The target is a pentapeptide repeat-containing protein from Paucilactobacillus nenjiangensis, possibly a single domain of it. Proteins of this family typically coil into a compact, regular helix of short β-strands.

Target sequence: MNQATVDKMIVEHEQWLDDHETGNRADFSNLDLSSNSFAYHDLSYAIFDGANLSRADFEDDILNGTSFVGAIMIATDLSYAAMFGTDFQYAELTNAFVDDIYGAGVDFRHCLIDDFEEISQHISDARFDDEV

The binder is an antibody Fv, a VH domain paired with a VL domain, and residues are numbered sequentially along each chain.

Starting design: VH: DVQLQESGPSLVKPSQTLSLTCSVTGDLVSSKLWSWIRKFPGNRLEYMGFVLNDGTTKYNPSLKSRISITRDTSKNQYYLDLNSVTTEDTATYYCANGRLDYWGQGTLVTVSA VL: DIVLTQSPATLSVTPGNSVSLSCRASQSLMESLHWYQQKSHESPRLLIKYAKFLESGIPSRFSGSGSGTDFTLSINSVETEDFGMYFCQQAFTYLRTFGGGTKLEIK

In the starting model, VH leans on the target's Y40 with L33 and L52, while its R99 lies against the target's Y80. VL covers more ground. Its M30 and E31 meet the target's F84, and Y50 sits among A82, F84 and Y102. Beside them, K49 forms a salt bridge with D100 and an H-bond to Y102, K52 H-bonds to S124, and F53 rests on Y102 and H122. At the far side, Y94 touches Y40, H41, D42 and I62 and H-bonds to the backbone of D60. All structures and effects described here are what a structure prediction model expects, not measurements, and real binding may differ.

The first variant carries two VL substitutions, F53L and F92L. F53 lies in CDR-L2 against the target's Y102 and H122; F92, in CDR-L3, only grazes I62 and N64. The double variant may well bind the target far less tightly than the starting design, which remains the current lead. No trustworthy placement emerges for either leucine. Losing the ring that faces Y102 and H122 is a plausible cause, but the two changes cannot be separated.

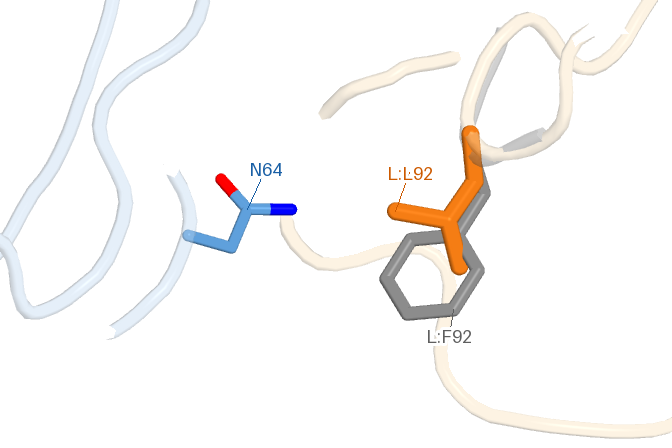
VL F92L near the target's N64, with the old side chain in gray, the new one in orange and the target in blue, laid onto the earlier design's pose. Each close-up shows one of several predicted models, with close polar atoms joined by dashes; the discussion ignores those that don't recur across predictions.

Next comes VL Y50K. In the current lead, Y50 is a CDR-L2 residue nestled among the target's A82, F84 and Y102. Y50K was evaluated for its effect on binding, and the predicted call is strongly unfavorable, so the lead stands. The model gives no reliable contacts for K50. A likely reason is that a charged, flexible chain is a poor substitute for an aromatic ring in this largely nonpolar setting.

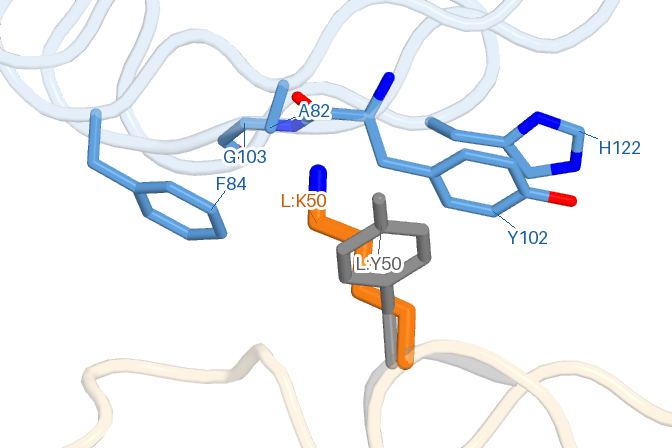
VL Y50K beside the target's A82, F84, Y102, G103 and H122, laid onto the earlier design's pose.

VL F53M tests the position facing the target's Y102 and H122 by itself, exchanging an aromatic ring for a flexible, still greasy chain. One would expect this variant, compared with the current lead, to bind the target much more weakly, and the lead is unchanged. The modelled position of M53 is too uncertain to read. Since methionine is also hydrophobic, the missing aromaticity is the likelier problem.

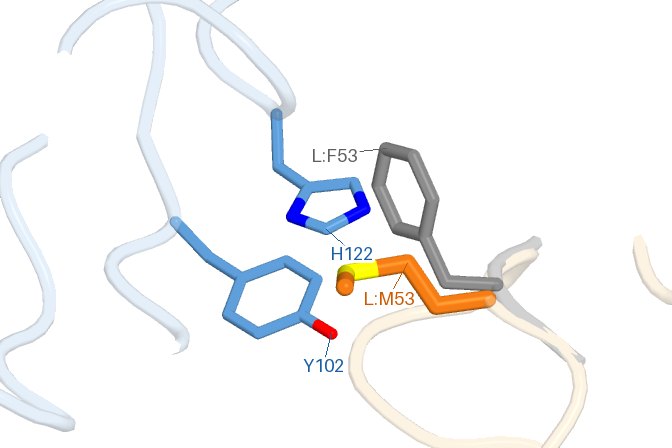
VL F53M beside the target's Y102 and H122, laid onto the earlier design's pose.

Another variant pairs VH L52F with VL Y50H. L52, in CDR-H2, rests on the target's Y40, and Y50 fills its place among A82, F84 and Y102. Together, the two substitutions may well leave the binder holding the target far less tightly than the current lead, which is retained. Neither new side chain is placed with confidence. Histidine's smaller, more polar ring may suit the Y50 site poorly, but L52F could share the blame.

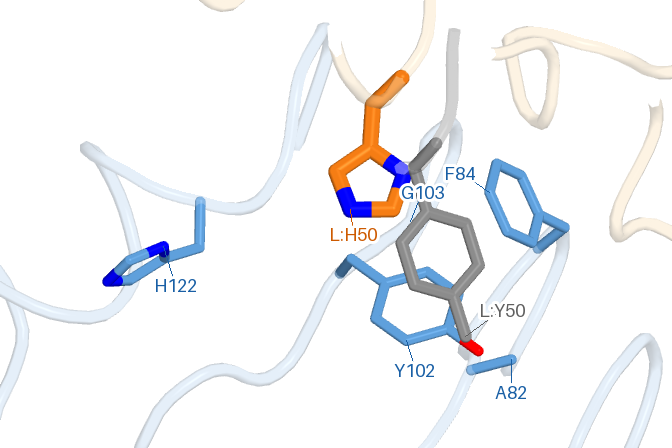
VL Y50H beside the target's A82, F84, Y102, G103 and H122.

VL Y94D changes a CDR-L3 residue that touches the target's Y40, H41, D42 and I62 and H-bonds to the backbone of D60. Its effect on binding was evaluated, and the predicted call is unfavorable by a wide margin; the lead does not move. No dependable contacts can be assigned to D94. The probable reason is charge, because a short acidic side chain would face a target surface that already carries D42 and D60.

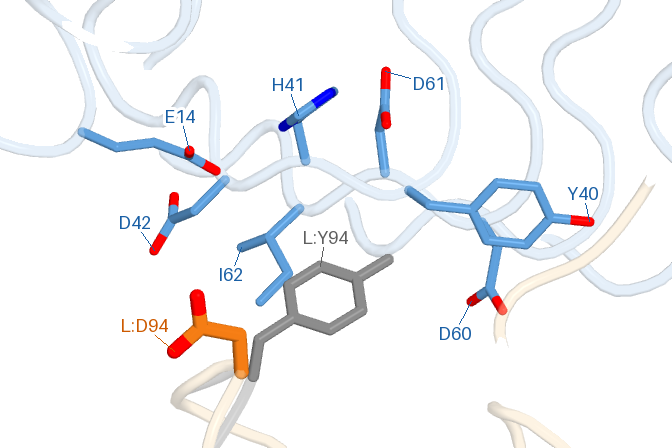
VL Y94D beside the target's E14, Y40, H41, D42, D60, D61 and I62, laid onto the earlier design's pose.

VL F53Y keeps the ring that lies on the target's Y102 and H122 and adds a hydroxyl. One would expect this variant, compared with the current lead, to bind the target more tightly, and it becomes the new lead. Y53 keeps both neighbors and gains an H-bond to the backbone of H122, which probably accounts for the improvement.

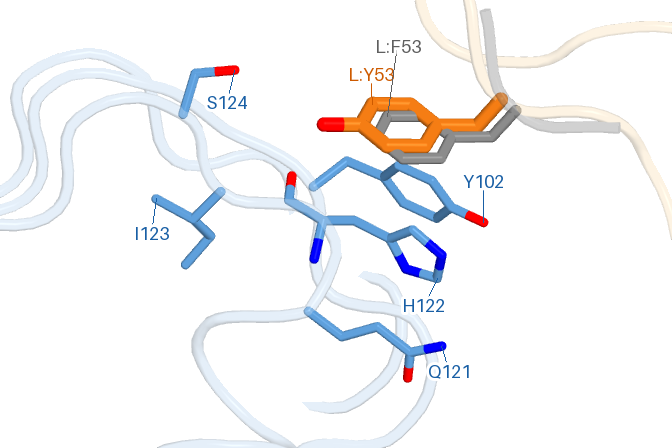
VL F53Y beside the target's Y102, Q121, H122, I123 and S124.

Working from that lead, the next variant combines VH K58R with VL Y53S. K58, in CDR-H2, forms a salt bridge with the target's D18; Y53 contacts Y102 and H122 and H-bonds to the backbone of H122. As a pair, these changes may well make binding far less tight than in the current lead, which is kept. Neither residue has a believable modelled position. Arginine preserves the positive charge, whereas serine gives up the whole ring, so Y53S is the more natural suspect, though the pairing leaves this unproven.

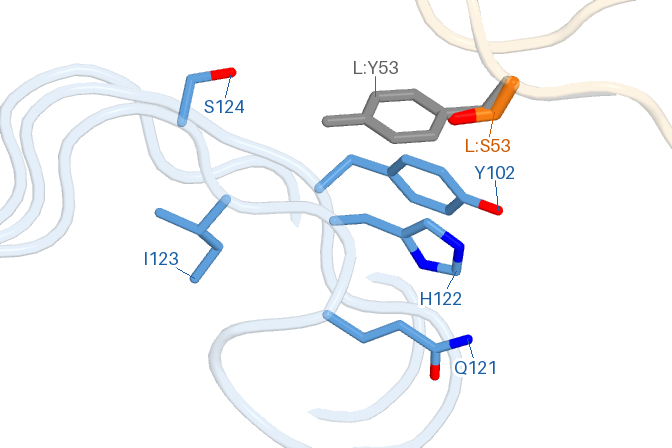
VL Y53S beside the target's Y102, Q121, H122, I123 and S124, laid onto the earlier design's pose.

VL E31S and F92I are made together. E31, in CDR-L1, lies against the target's F84, while F92 skims D42, I62 and N64. The pair was evaluated for its effect on binding, and the predicted call is clearly and heavily unfavorable, leaving the lead in place. The new side chains cannot be located with confidence. Both are smaller than the originals, so lost contact area may contribute, but neither can be singled out.

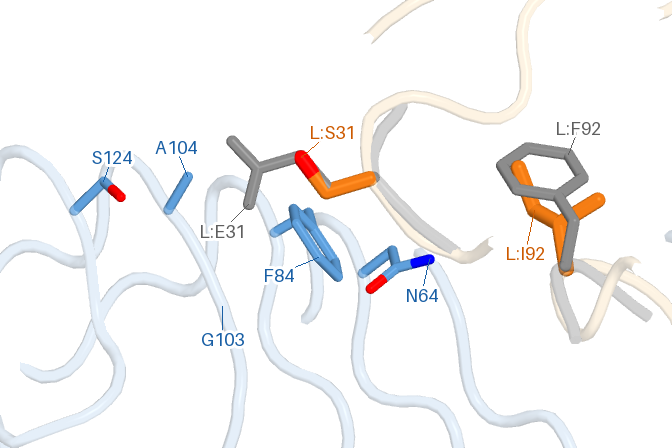
VL E31S and F92I near the target's N64, F84, G103, A104 and S124, laid onto the earlier design's pose.

VL E31L isolates the CDR-L1 position, replacing an acidic chain that touches the target's F84 with a greasy one. One would expect this variant, compared with the current lead, to bind the target much more weakly, so it is not carried forward. L31 has no reliable placement. The known contacts do not explain the result, since leucine might have been thought a good partner for a phenylalanine.

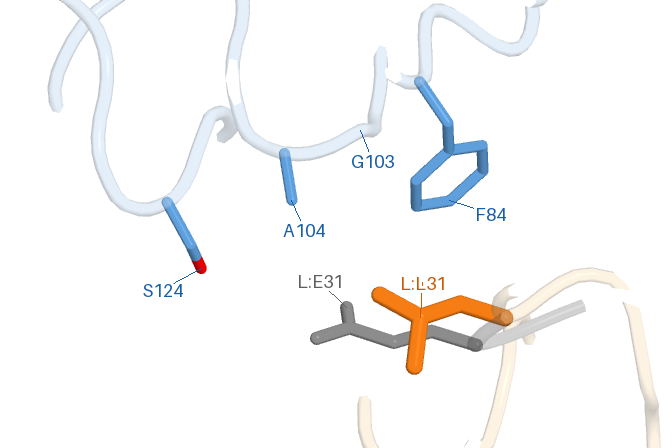
VL E31L near the target's F84, G103, A104 and S124.

VH L52N swaps a hydrophobic CDR-H2 residue, which in the current lead makes only slight contact with the target's Y40 and H41, for a polar one. Taken alone, the L52N variant may well bind the target more tightly than the current lead, and it takes over that role. N52 H-bonds to the backbone of Y40. That polar contact plausibly outweighs the little that leucine was contributing.

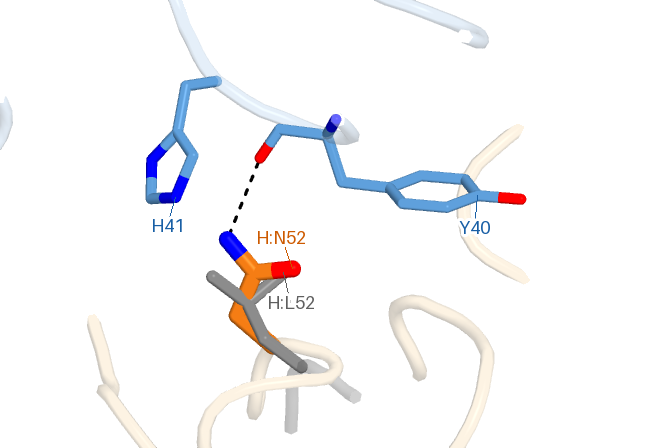
VH L52N beside the target's Y40 and H41.

VL Y53V returns to the ring resting on the target's Y102 and H122, this time with a compact, branched aliphatic chain. Y53V was evaluated for its effect on binding, and the predicted call is strongly unfavorable; the lead stays. V53 still reaches Y102 but no longer H122, and the neighboring VL K52 loses its H-bond to S124. Valine is probably too small to span the site.

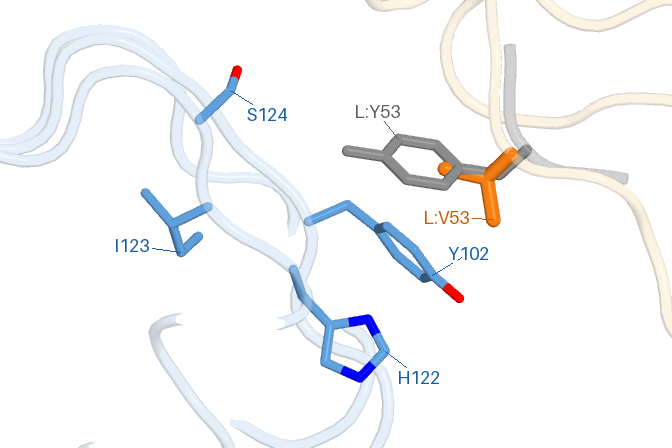
VL Y53V beside the target's Y102, H122, I123 and S124.

VL M30L exchanges one hydrophobic CDR-L1 side chain for another where M30 meets the target's F84. One would expect this variant, compared with the current lead, to bind the target about as tightly, so the lead is kept. L30 makes the same contact with F84, in keeping with two greasy chains of similar size.

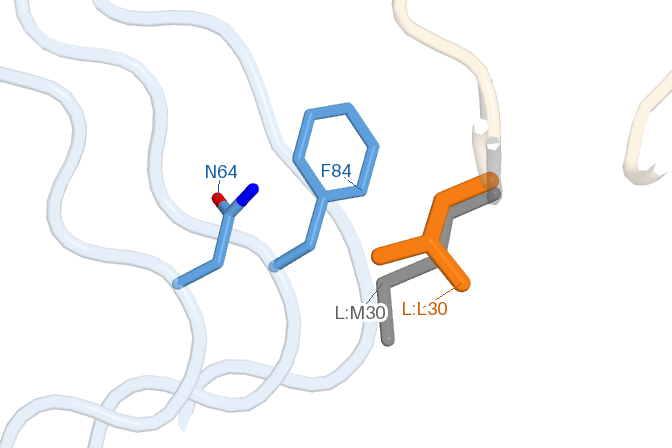
VL M30L near the target's N64 and F84.

VH N53E puts a longer, acidic side chain in CDR-H2, where N53 rests on the target's Y40. Taken alone, the N53E variant may well bind the target as tightly as the current lead, and it is not adopted. E53 maintains the contact with Y40 and adds no new one, which fits the lack of change.

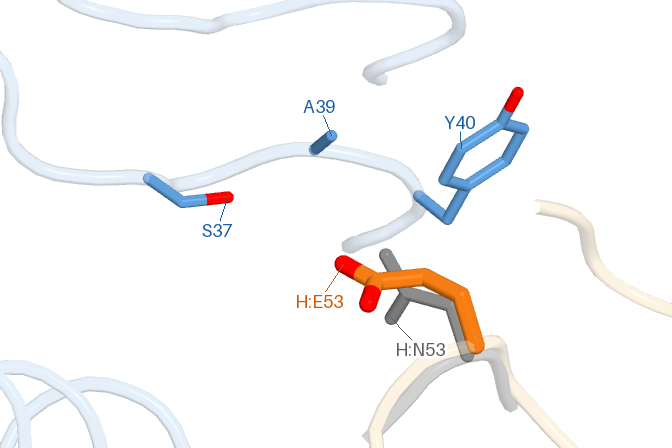
VH N53E beside the target's S37, A39 and Y40.

VL Y94K revisits the CDR-L3 residue that touches the target's Y40, H41, D42 and I62 and H-bonds to the backbone of D60, now with a long, positively charged chain. Y94K was evaluated for its effect on binding, and the predicted call is favorable, making this the new lead. K94 gives up D42 but keeps the other contacts and the backbone H-bond, and adds a salt bridge with D60. Opposite charges are the likely source of the gain.

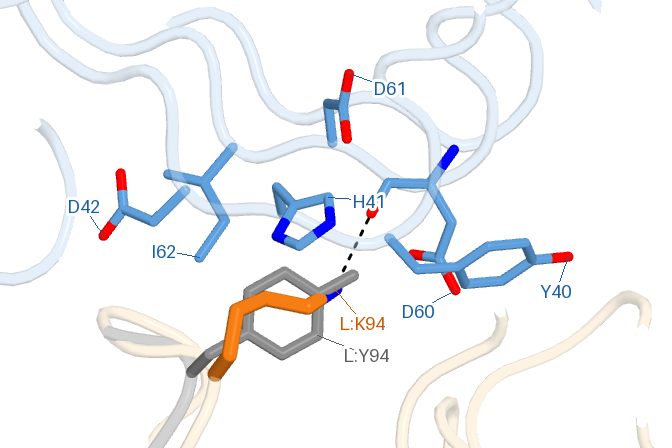
VL Y94K beside the target's Y40, H41, D42, D60, D61 and I62.

VH D54N and VL M30K come together. D54, in CDR-H2, H-bonds to the target's H41 but sits close to D7, a residue of like charge; M30 lies on F84. One would expect the double variant, compared with the current lead, to bind the target more tightly, and it is carried forward. N54 makes only light contact with D7, V11 and H41, and K30 still covers F84. Nearby, VH N52 now contacts and H-bonds to H41, and VH N53 H-bonds to the backbone of A39, while VL Y53 loses its H-bond to the backbone of H122. Relief of the repulsion at D7 is a reasonable explanation, but the share owed to each substitution is unknown.

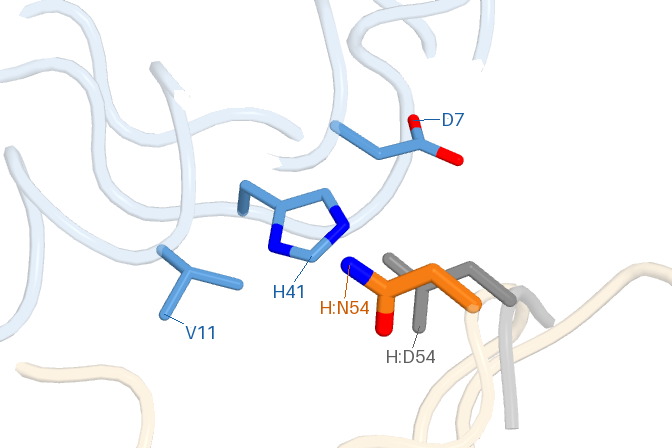
VH D54N beside the target's D7, V11 and H41.

VL Y53F removes the hydroxyl from the ring that contacts the target's Y102 and H122. Taken alone, the Y53F variant may well bind the target as tightly as the current lead, which is retained. F53 keeps both contacts, although VL K52 loses its H-bond to S124. In this lead Y53 had already lost its H-bond to H122, which may be why the hydroxyl now matters little.

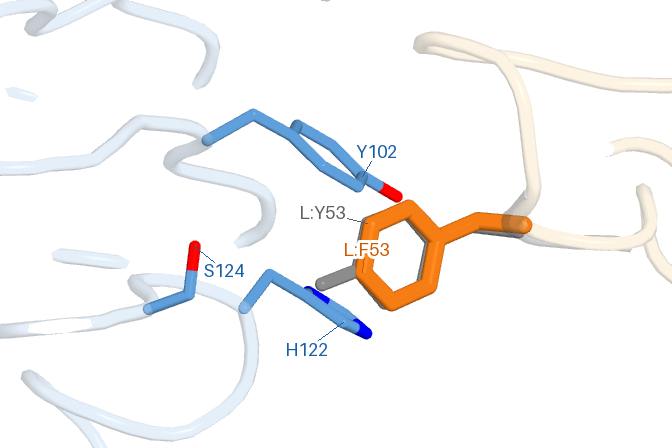
VL Y53F beside the target's Y102, H122 and S124.

The best design overall is therefore the one carrying VH L52N and D54N with VL M30K, F53Y and Y94K. It is predicted to bind far better than the starting design, and its modelled interface is confident.

Final design: VH: DVQLQESGPSLVKPSQTLSLTCSVTGDLVSSKLWSWIRKFPGNRLEYMGFVNNNGTTKYNPSLKSRISITRDTSKNQYYLDLNSVTTEDTATYYCANGRLDYWGQGTLVTVSA VL: DIVLTQSPATLSVTPGNSVSLSCRASQSLKESLHWYQQKSHESPRLLIKYAKYLESGIPSRFSGSGSGTDFTLSINSVETEDFGMYFCQQAFTKLRTFGGGTKLEIK

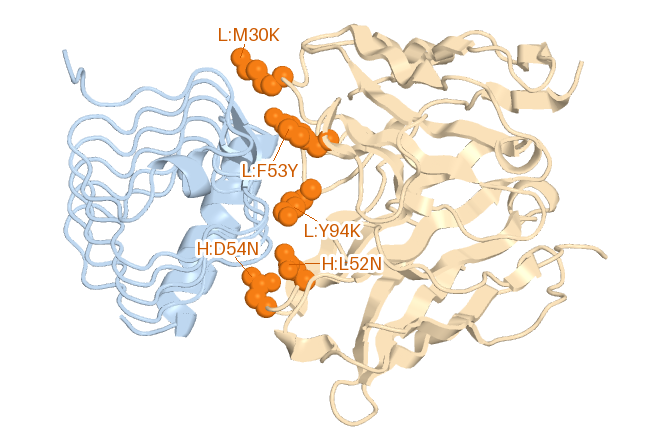
The whole final complex, with the target in pale blue, the binder in pale orange and the side chains that differ from the start as orange spheres.

The predictions favor a binder that matches two features of this target: exposed aromatic residues and abundant acidic ones. On VL, position 53 calls for an aromatic ring over Y102 and H122. Tyrosine and phenylalanine both serve, while methionine and valine are each predicted to be much worse, as are the pairs containing leucine or serine. Position 50 appears to need its tyrosine among A82, F84 and Y102; lysine fails there alone, and histidine fails in a pair. Position 94 favors a long, positive chain that can reach D60, and an acid there should be avoided. E31 is best left alone, even though its contacts do not say why. Position 30 accepts leucine, and lysine in combination, against F84. F92 was changed only in pairs, so its own importance remains open.

On VH, position 52 favors a small polar residue that can H-bond around Y40 and H41, while position 53 tolerates either asparagine or glutamate. At position 54, a neutral side chain near D7 looks preferable to an acidic one, though that evidence comes from a paired change. Positive charges complete the picture: in the final model, VH K58 pairs with D18, VH R99 with E59 and D60, and VL K49 with D100. These are sensible to preserve, although none was tested alone. The main things to avoid are acidic side chains facing the target's own acids and the loss of aromatic rings where VL meets Y102.